The site on this Zn-dependent protease from Anaeromyxobacter posed a problem of mixed chemistry. It consisted mostly of loops, in which leucines and phenylalanines lay among aspartates and arginines, so a helical minibinder of 64 residues had to accommodate greasy and charged neighbours at close quarters. All structures and binding outcomes described here came from computational prediction, not from measurement.

Target sequence: MAAPSHVLLIGLGNVGPKTLAEAAQALRDVYGLASKAGPSLDRPQYAFNKDRGQYHAPAIVRRLAALRAGAGGVPVLGVVDVDLFLPDAAYVLGDADRDAGAAVYSVSRLGAADPALARRRIQVEAVHGVGHLLGLSHCLDFRCAMFLSRDAADSDRKGPGLCASCRTSLARP

Starting binder sequence: MKDYSFFRSYSIEELKEAIEILKEKLKKAIKKAEKYGASEEEEKYINDLKEGIKEAKKVLKEKQ

## Trial 1

K2E/F6E/E17H/L22Y altered four binder residues. K2 had grazed target H138, F6 had lain against target L140 and D141, E17 had formed a salt bridge with target R157, and L22 had touched target F147. When the set was introduced, predicted binding declined sharply. No reliable pose emerged. A carboxylate beside L140 and D141 and the loss of the salt bridge were both plausible causes, but neither was isolated.

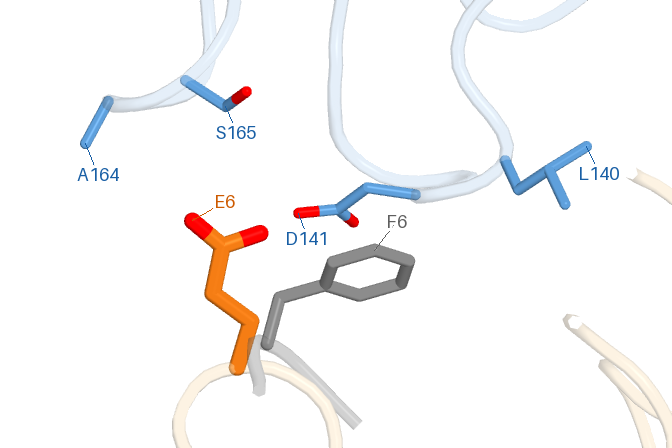
F6E near target L140, D141, A164 and S165, with the variant overlaid on the earlier pose (old side chain gray, new orange, target residues blue). Each close-up shows one of several predicted models, with close polar atoms joined by dashes; the text follows the consensus of the predictions, so the two can differ.

## Trial 2

L22S changed only the binder leucine that met target F147. Against the working design, still the starting sequence, the variant lost on predicted affinity. Its placement on the target was uncertain. Serine was probably too small and polar to cover this hydrophobic patch.

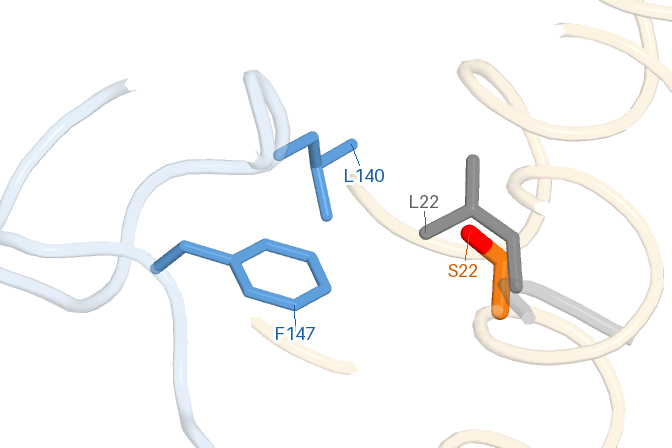
L22S with target L140 and F147.

## Trial 3

Y10E/A18G replaced two binder residues touching target F142. Y10 had also contacted D141 and R143, hydrogen bonding to D141 and the F142 backbone. The resulting design was predicted to be a much looser binder and had no dependable pose. Glutamate may have repelled D141, and glycine may have destabilized helix 2.

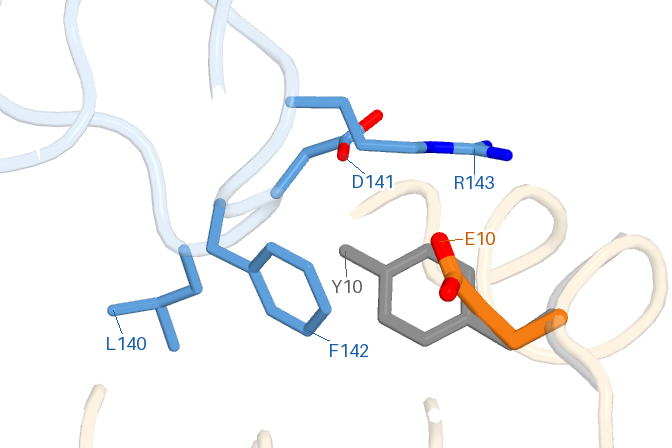
Y10E overlaid on the earlier pose, with target L140 to R143.

## Trial 4

In I21L/L22Y, the original isoleucine had contacted target F147 and R157, and the leucine F147. Carrying both substitutions, the binder was improved in predicted binding and became the working design.

L21 kept its partners and added target F142. Y22 covered L140 and F147 and hydrogen bonded to the L140 backbone. Elsewhere, binder E42 and Y45 engaged target R150, while K25 lost a hydrogen bond to the L148 backbone. Fuller hydrophobic coverage with a polar anchor was the likely benefit, although credit could not be divided. Evidently L22Y was not inherently harmful, despite its presence in trial 1.

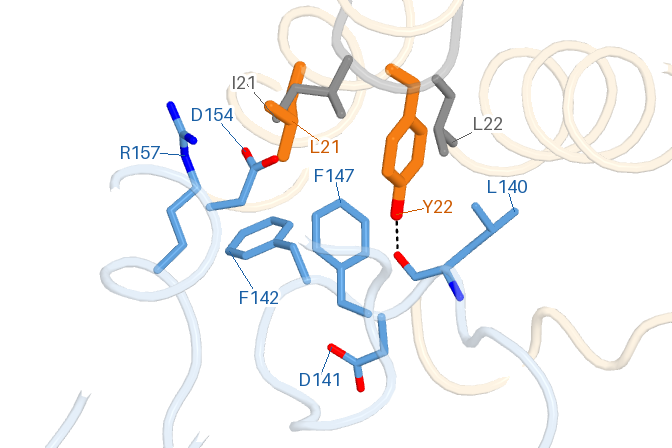
I21L/L22Y with target residues including L140, F142, F147 and R157.

## Trial 5

Y10W/K32R changed the binder tyrosine spanning target D141 to R143 and a lysine that paired with target D88 but lay near the positive R150. On their introduction, computed binding fell steeply, and the complex could not be modelled reliably. Tryptophan is bulkier than tyrosine and lacks its hydroxyl, so it may have fitted the loop poorly, although K32R could have contributed.

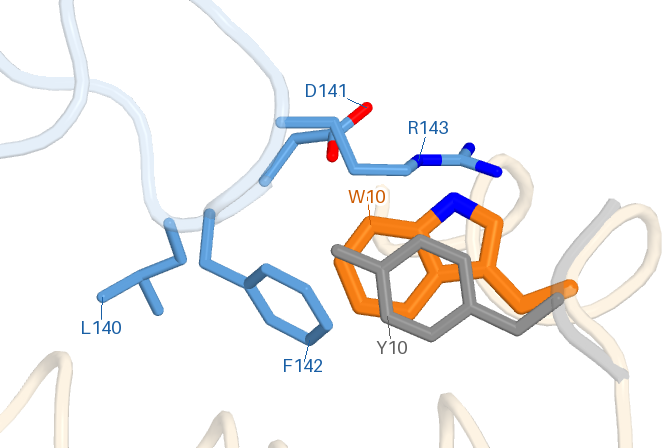
Y10W overlaid on the earlier pose, with target L140 to R143.

## Trial 6

A18F/K32L/Y45F/V59L affected binder contacts with target F142 (A18), D88 (K32), and L148 and R150 (Y45); V59 had no persistent partner. The variant lost to the working design on predicted affinity. F18 and F45 retained the old partners, neither leucine engaged the target, and binder K2 reached L140. Loss of the D88 salt bridge and of Y10's hydrogen bond to the F142 backbone may have outweighed the added hydrophobicity.

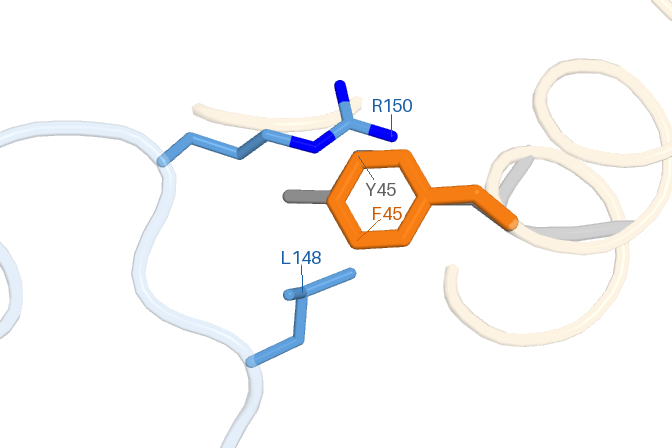
Y45F with target L148 and R150, the old binder overlaid on the new pose.

## Trial 7

K25L/K27E replaced a binder lysine that touched target F147 and paired with D154, and another without lasting target contact. The result was predicted to be a tighter binder, and both substitutions were retained.

L25 lay against F147 and R150, while E27 stayed off the interface. Target R150 exchanged binder E42 and Y45 for a salt bridge with E24, and was no longer close to K32. Leucine probably suited the aromatic ring and nearby arginine better than lysine, even without the D154 pairing, though K27E may also have helped.

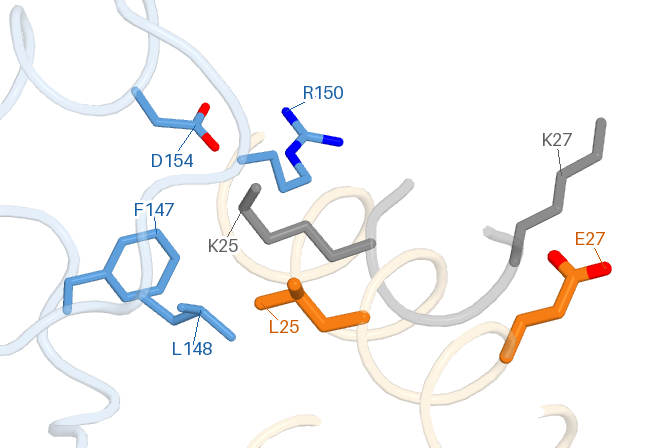
K25L/K27E with target F147, L148, R150 and D154.

## Trial 8

Of the binder residues changed in E14Q/K44Q/N47K/K58R, only E14 had consistently touched the target, at F142. With these substitutions the binder was improved in modelled binding, and all four were carried forward. Q14 still met F142, the others remained uninvolved, and binder K32 lost its salt bridge with target D88. A neutral amide may have suited the phenyl ring, but the contacts did not clearly explain the gain.

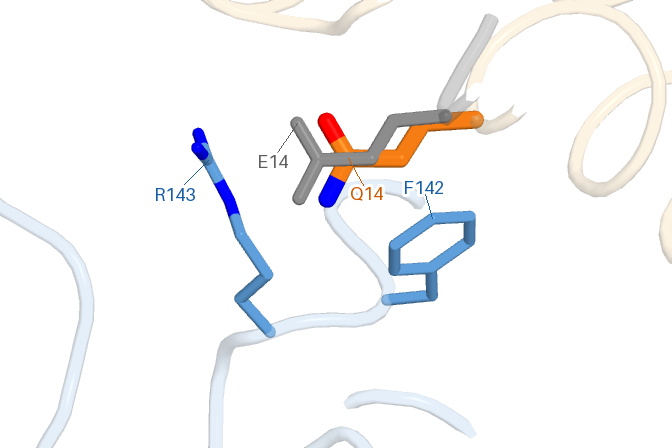
E14Q with target F142 and R143.

## Trial 9

A18P/D48A changed the binder alanine against target F142 and an aspartate that brushed target L140. When the pair was introduced, predicted binding declined greatly. Both positions kept those contacts, but the pose shifted: binder M1 met target C139, L140 and S165, while S9 and Y10 lost their hydrogen bonds to the D141–R143 segment. Proline probably distorted helix 2, though it was not tested alone.

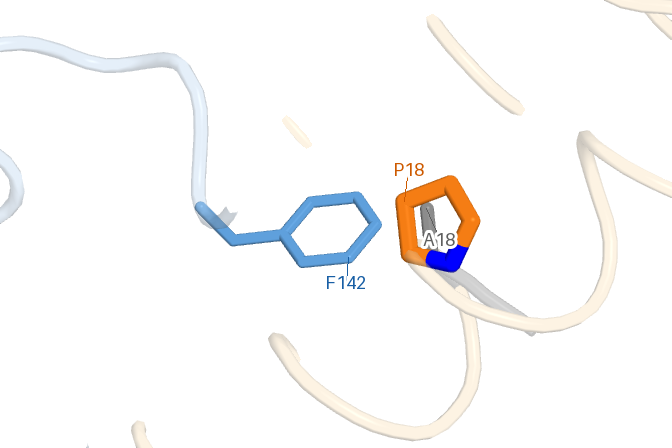
A18P with target F142, the old binder overlaid on the new pose.

## Trial 10

E17D/L25D placed aspartates where binder E17 had lain along target R157 in a salt bridge and L25 had covered F147, L148 and R150. Against the working design, the variant lost on computed affinity. D17 and D25 paired with R157 and R150, respectively, but the nonpolar contacts of both positions disappeared. Binder L21 also left F142, and K28 approached the like-charged R150. Charge pairing apparently could not replace hydrophobic packing.

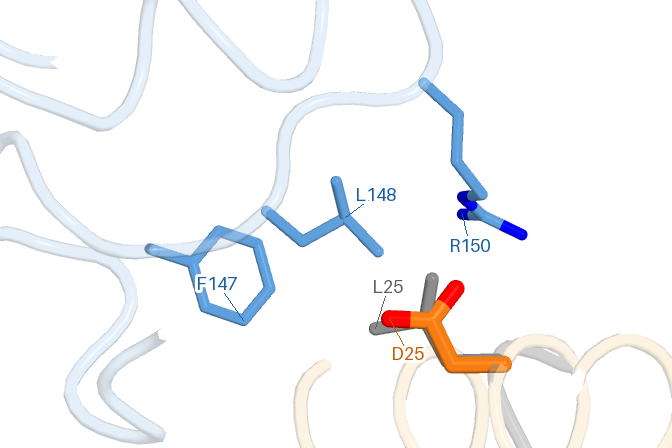
L25D with target F147, L148 and R150.

## Trial 11

S9T/E24N changed two binder partners of target arginines: S9 had hydrogen bonded to R143, and E24 had rested against R150 in a salt bridge. The resulting binder was predicted to be about as tight as the working design, which was kept. T9 preserved the hydrogen bond and N24 made one to R150, suggesting that a negative charge at position 24 was dispensable.

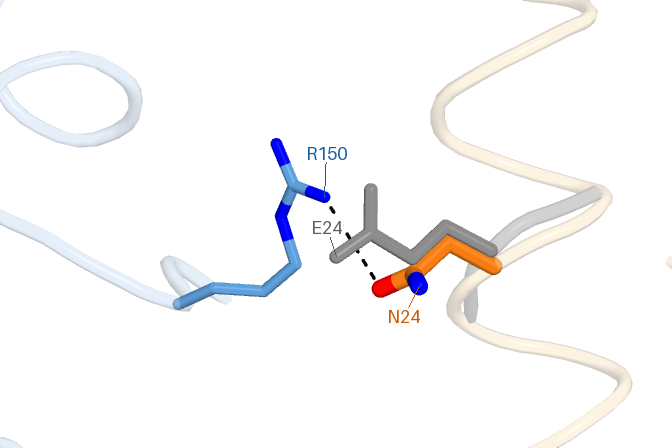
E24N with target R150.

## Trial 12

E24K reversed the charge of the binder residue paired with target R150. Carrying it, the binder was impaired in predicted binding. K24 had no stable target contact, and binder K28 came close to R150. Binder Y4 reached L140, but E41 lost a salt bridge with target R98. Repulsion from R150 was the likely cost, since neutral asparagine had been tolerated.

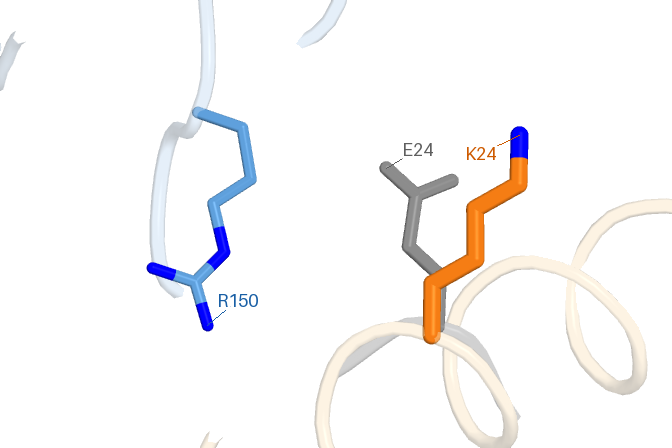
E24K with target R150.

## Trial 13

F7L altered a residue in binder helix 1 that had no regular contact with the target. When it was introduced, predicted binding improved, and the variant became the working design. L7 also stayed off the interface, but binder D48 now rested against target L140. The effect was presumably indirect, perhaps through the packing of the binder's helices.

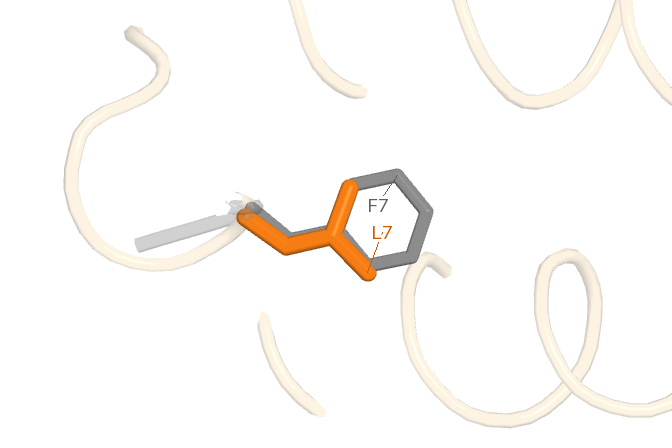
F7L, with no target residue near enough to be drawn.

## Trial 14

Y10F/Y22L removed two binder hydroxyls. Y10 had hydrogen bonded to target D141 and the F142 backbone, and Y22 to the backbone of L140, against which it also lay. The variant lost heavily on predicted affinity and gave no trustworthy pose. Because the starting design had accommodated L22, suspicion fell mainly on Y10F, although the two losses may have compounded.

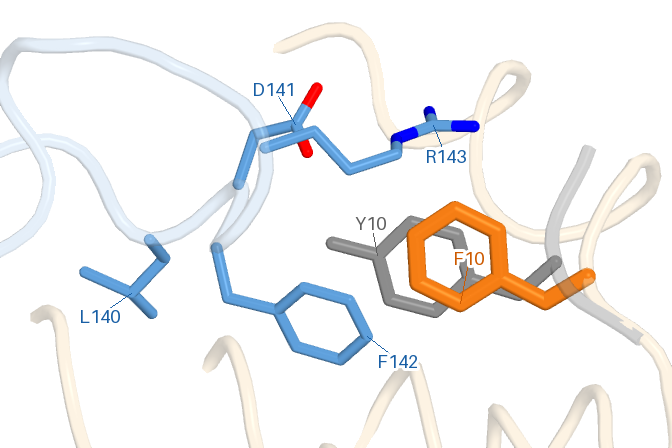
Y10F overlaid on the earlier pose, with target L140 to R143.

## Trial 15

E24A/D48N neutralized binder carboxylates that had paired with target R150 and contacted L140, respectively. The product was modelled as roughly as tight a binder as the working design and was not adopted. A24 and N48 only grazed those partners, again suggesting that the R150 salt bridge contributed little.

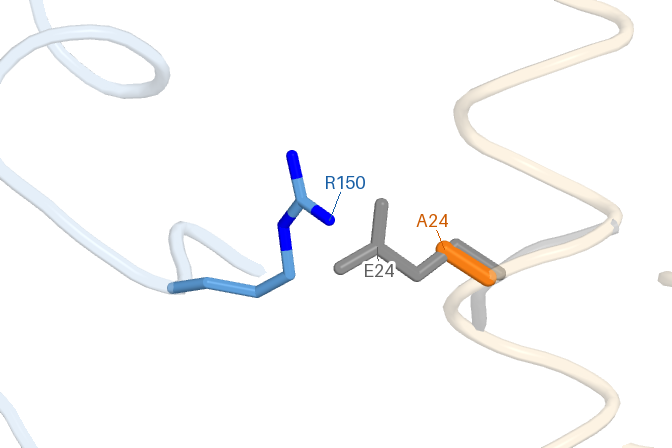
E24A with target R150.

## Trial 16

In A18V/Y36R, binder A18 had touched target F142 and Y36 had skimmed P87 and D88. Carrying the pair, the binder was essentially unchanged in predicted binding, so the working design stood. V18 kept its contact, R36 settled against P87, and binder E17 reached F142, while D48 left L140. Position 18 apparently had room for a slightly larger nonpolar group.

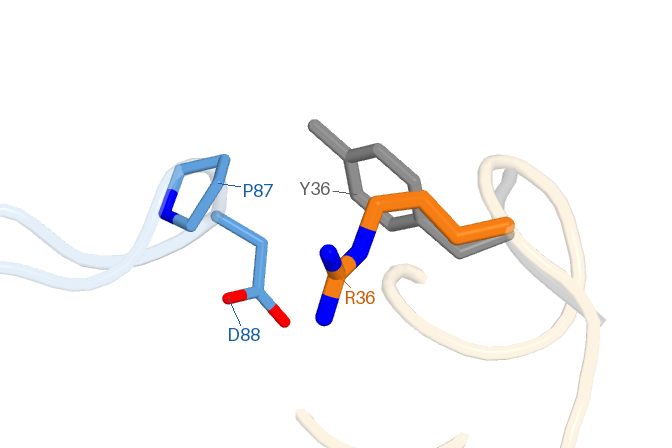
Y36R with target P87 and D88.

## Trial 17

F6L/E24I replaced the binder phenylalanine over target L140 and D141 and the glutamate paired with R150. When both were introduced, computed binding dropped markedly. I24 lay against R150 and L6 still touched D141, but L6 and binder D48 both lost L140. As other neutral residues had been tolerated at position 24, uncovering L140 was the more likely cause.

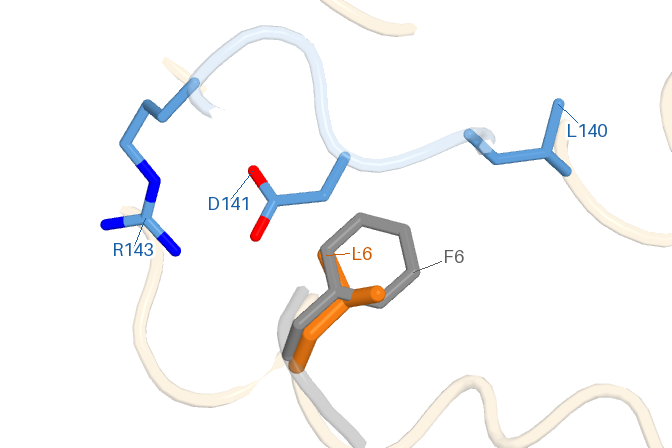
F6L with target L140, D141 and R143.

## Trial 18

L25Q/K32R changed the binder leucine against target F147, L148 and R150 and the lysine touching D88. The variant lost to the working design on predicted affinity. Q25 contacted L148 and hydrogen bonded to its backbone, and R32 formed a salt bridge with D88. However, Q25 gave up F147 and R150, binder E41 lost its bonds to target R98 and S137, and D48 left L140. As in trial 10, new polar bonds seemed not to repay lost nonpolar contact.

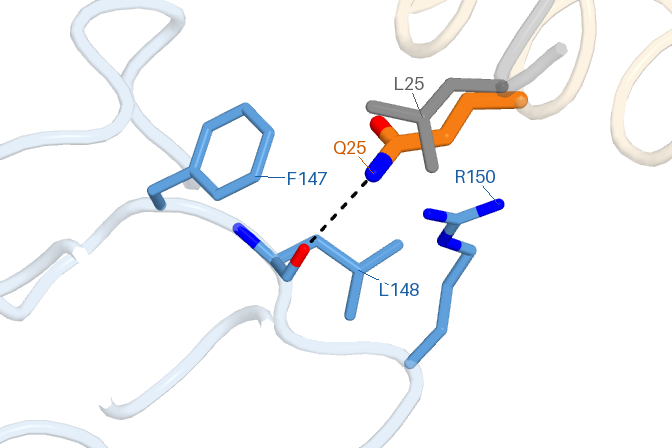
L25Q with target F147, L148 and R150.

## Final design and requirements of the site

The best design was that of trial 13, carrying F7L/E14Q/I21L/L22Y/K25L/K27E/K44Q/N47K/K58R. It was predicted to bind far better than the starting design, with a confidently modelled interface.

Final binder sequence: MKDYSFLRSYSIEQLKEAIELYKELLEKAIKKAEKYGASEEEEQYIKDLKEGIKEAKRVLKEKQ

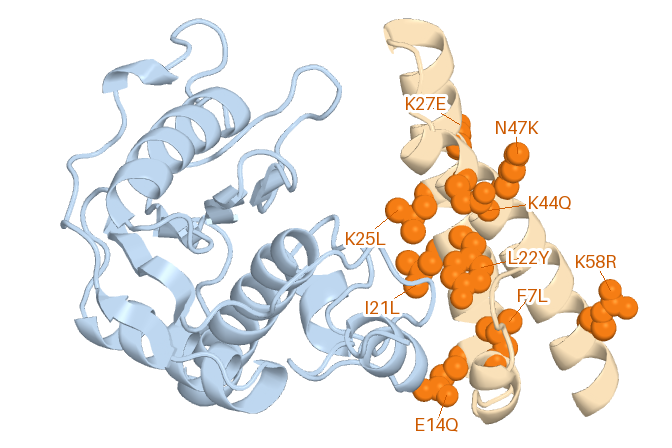
The final complex, with the target pale blue, the binder pale orange and side chains differing from the start as orange spheres.

The predictions favored broad nonpolar coverage of target L140, F142 and F147, anchored by hydrogen bonds to the loop. Binder F6 and Y22, supported by Y45, D48 and L49, covered L140, while L21 and L25 covered F147. Tyrosine was preferred at positions 10 and 22, where it combined a ring with a hydrogen-bonding hydroxyl. Every variant replacing F6 or Y10 fared far worse, though each carried other substitutions. Position 18, facing F142, appeared to suit alanine or valine.

Around this core, binder S9 bonded to target R143, E17 to R157, and E41 to R98 and S137. Position 24 accepted glutamate, asparagine or alanine. The predictions argued against a positive charge facing R150, glycine or proline at position 18, serine at position 22, and exchanging the hydrophobic contact at position 25 for a salt bridge or hydrogen bond.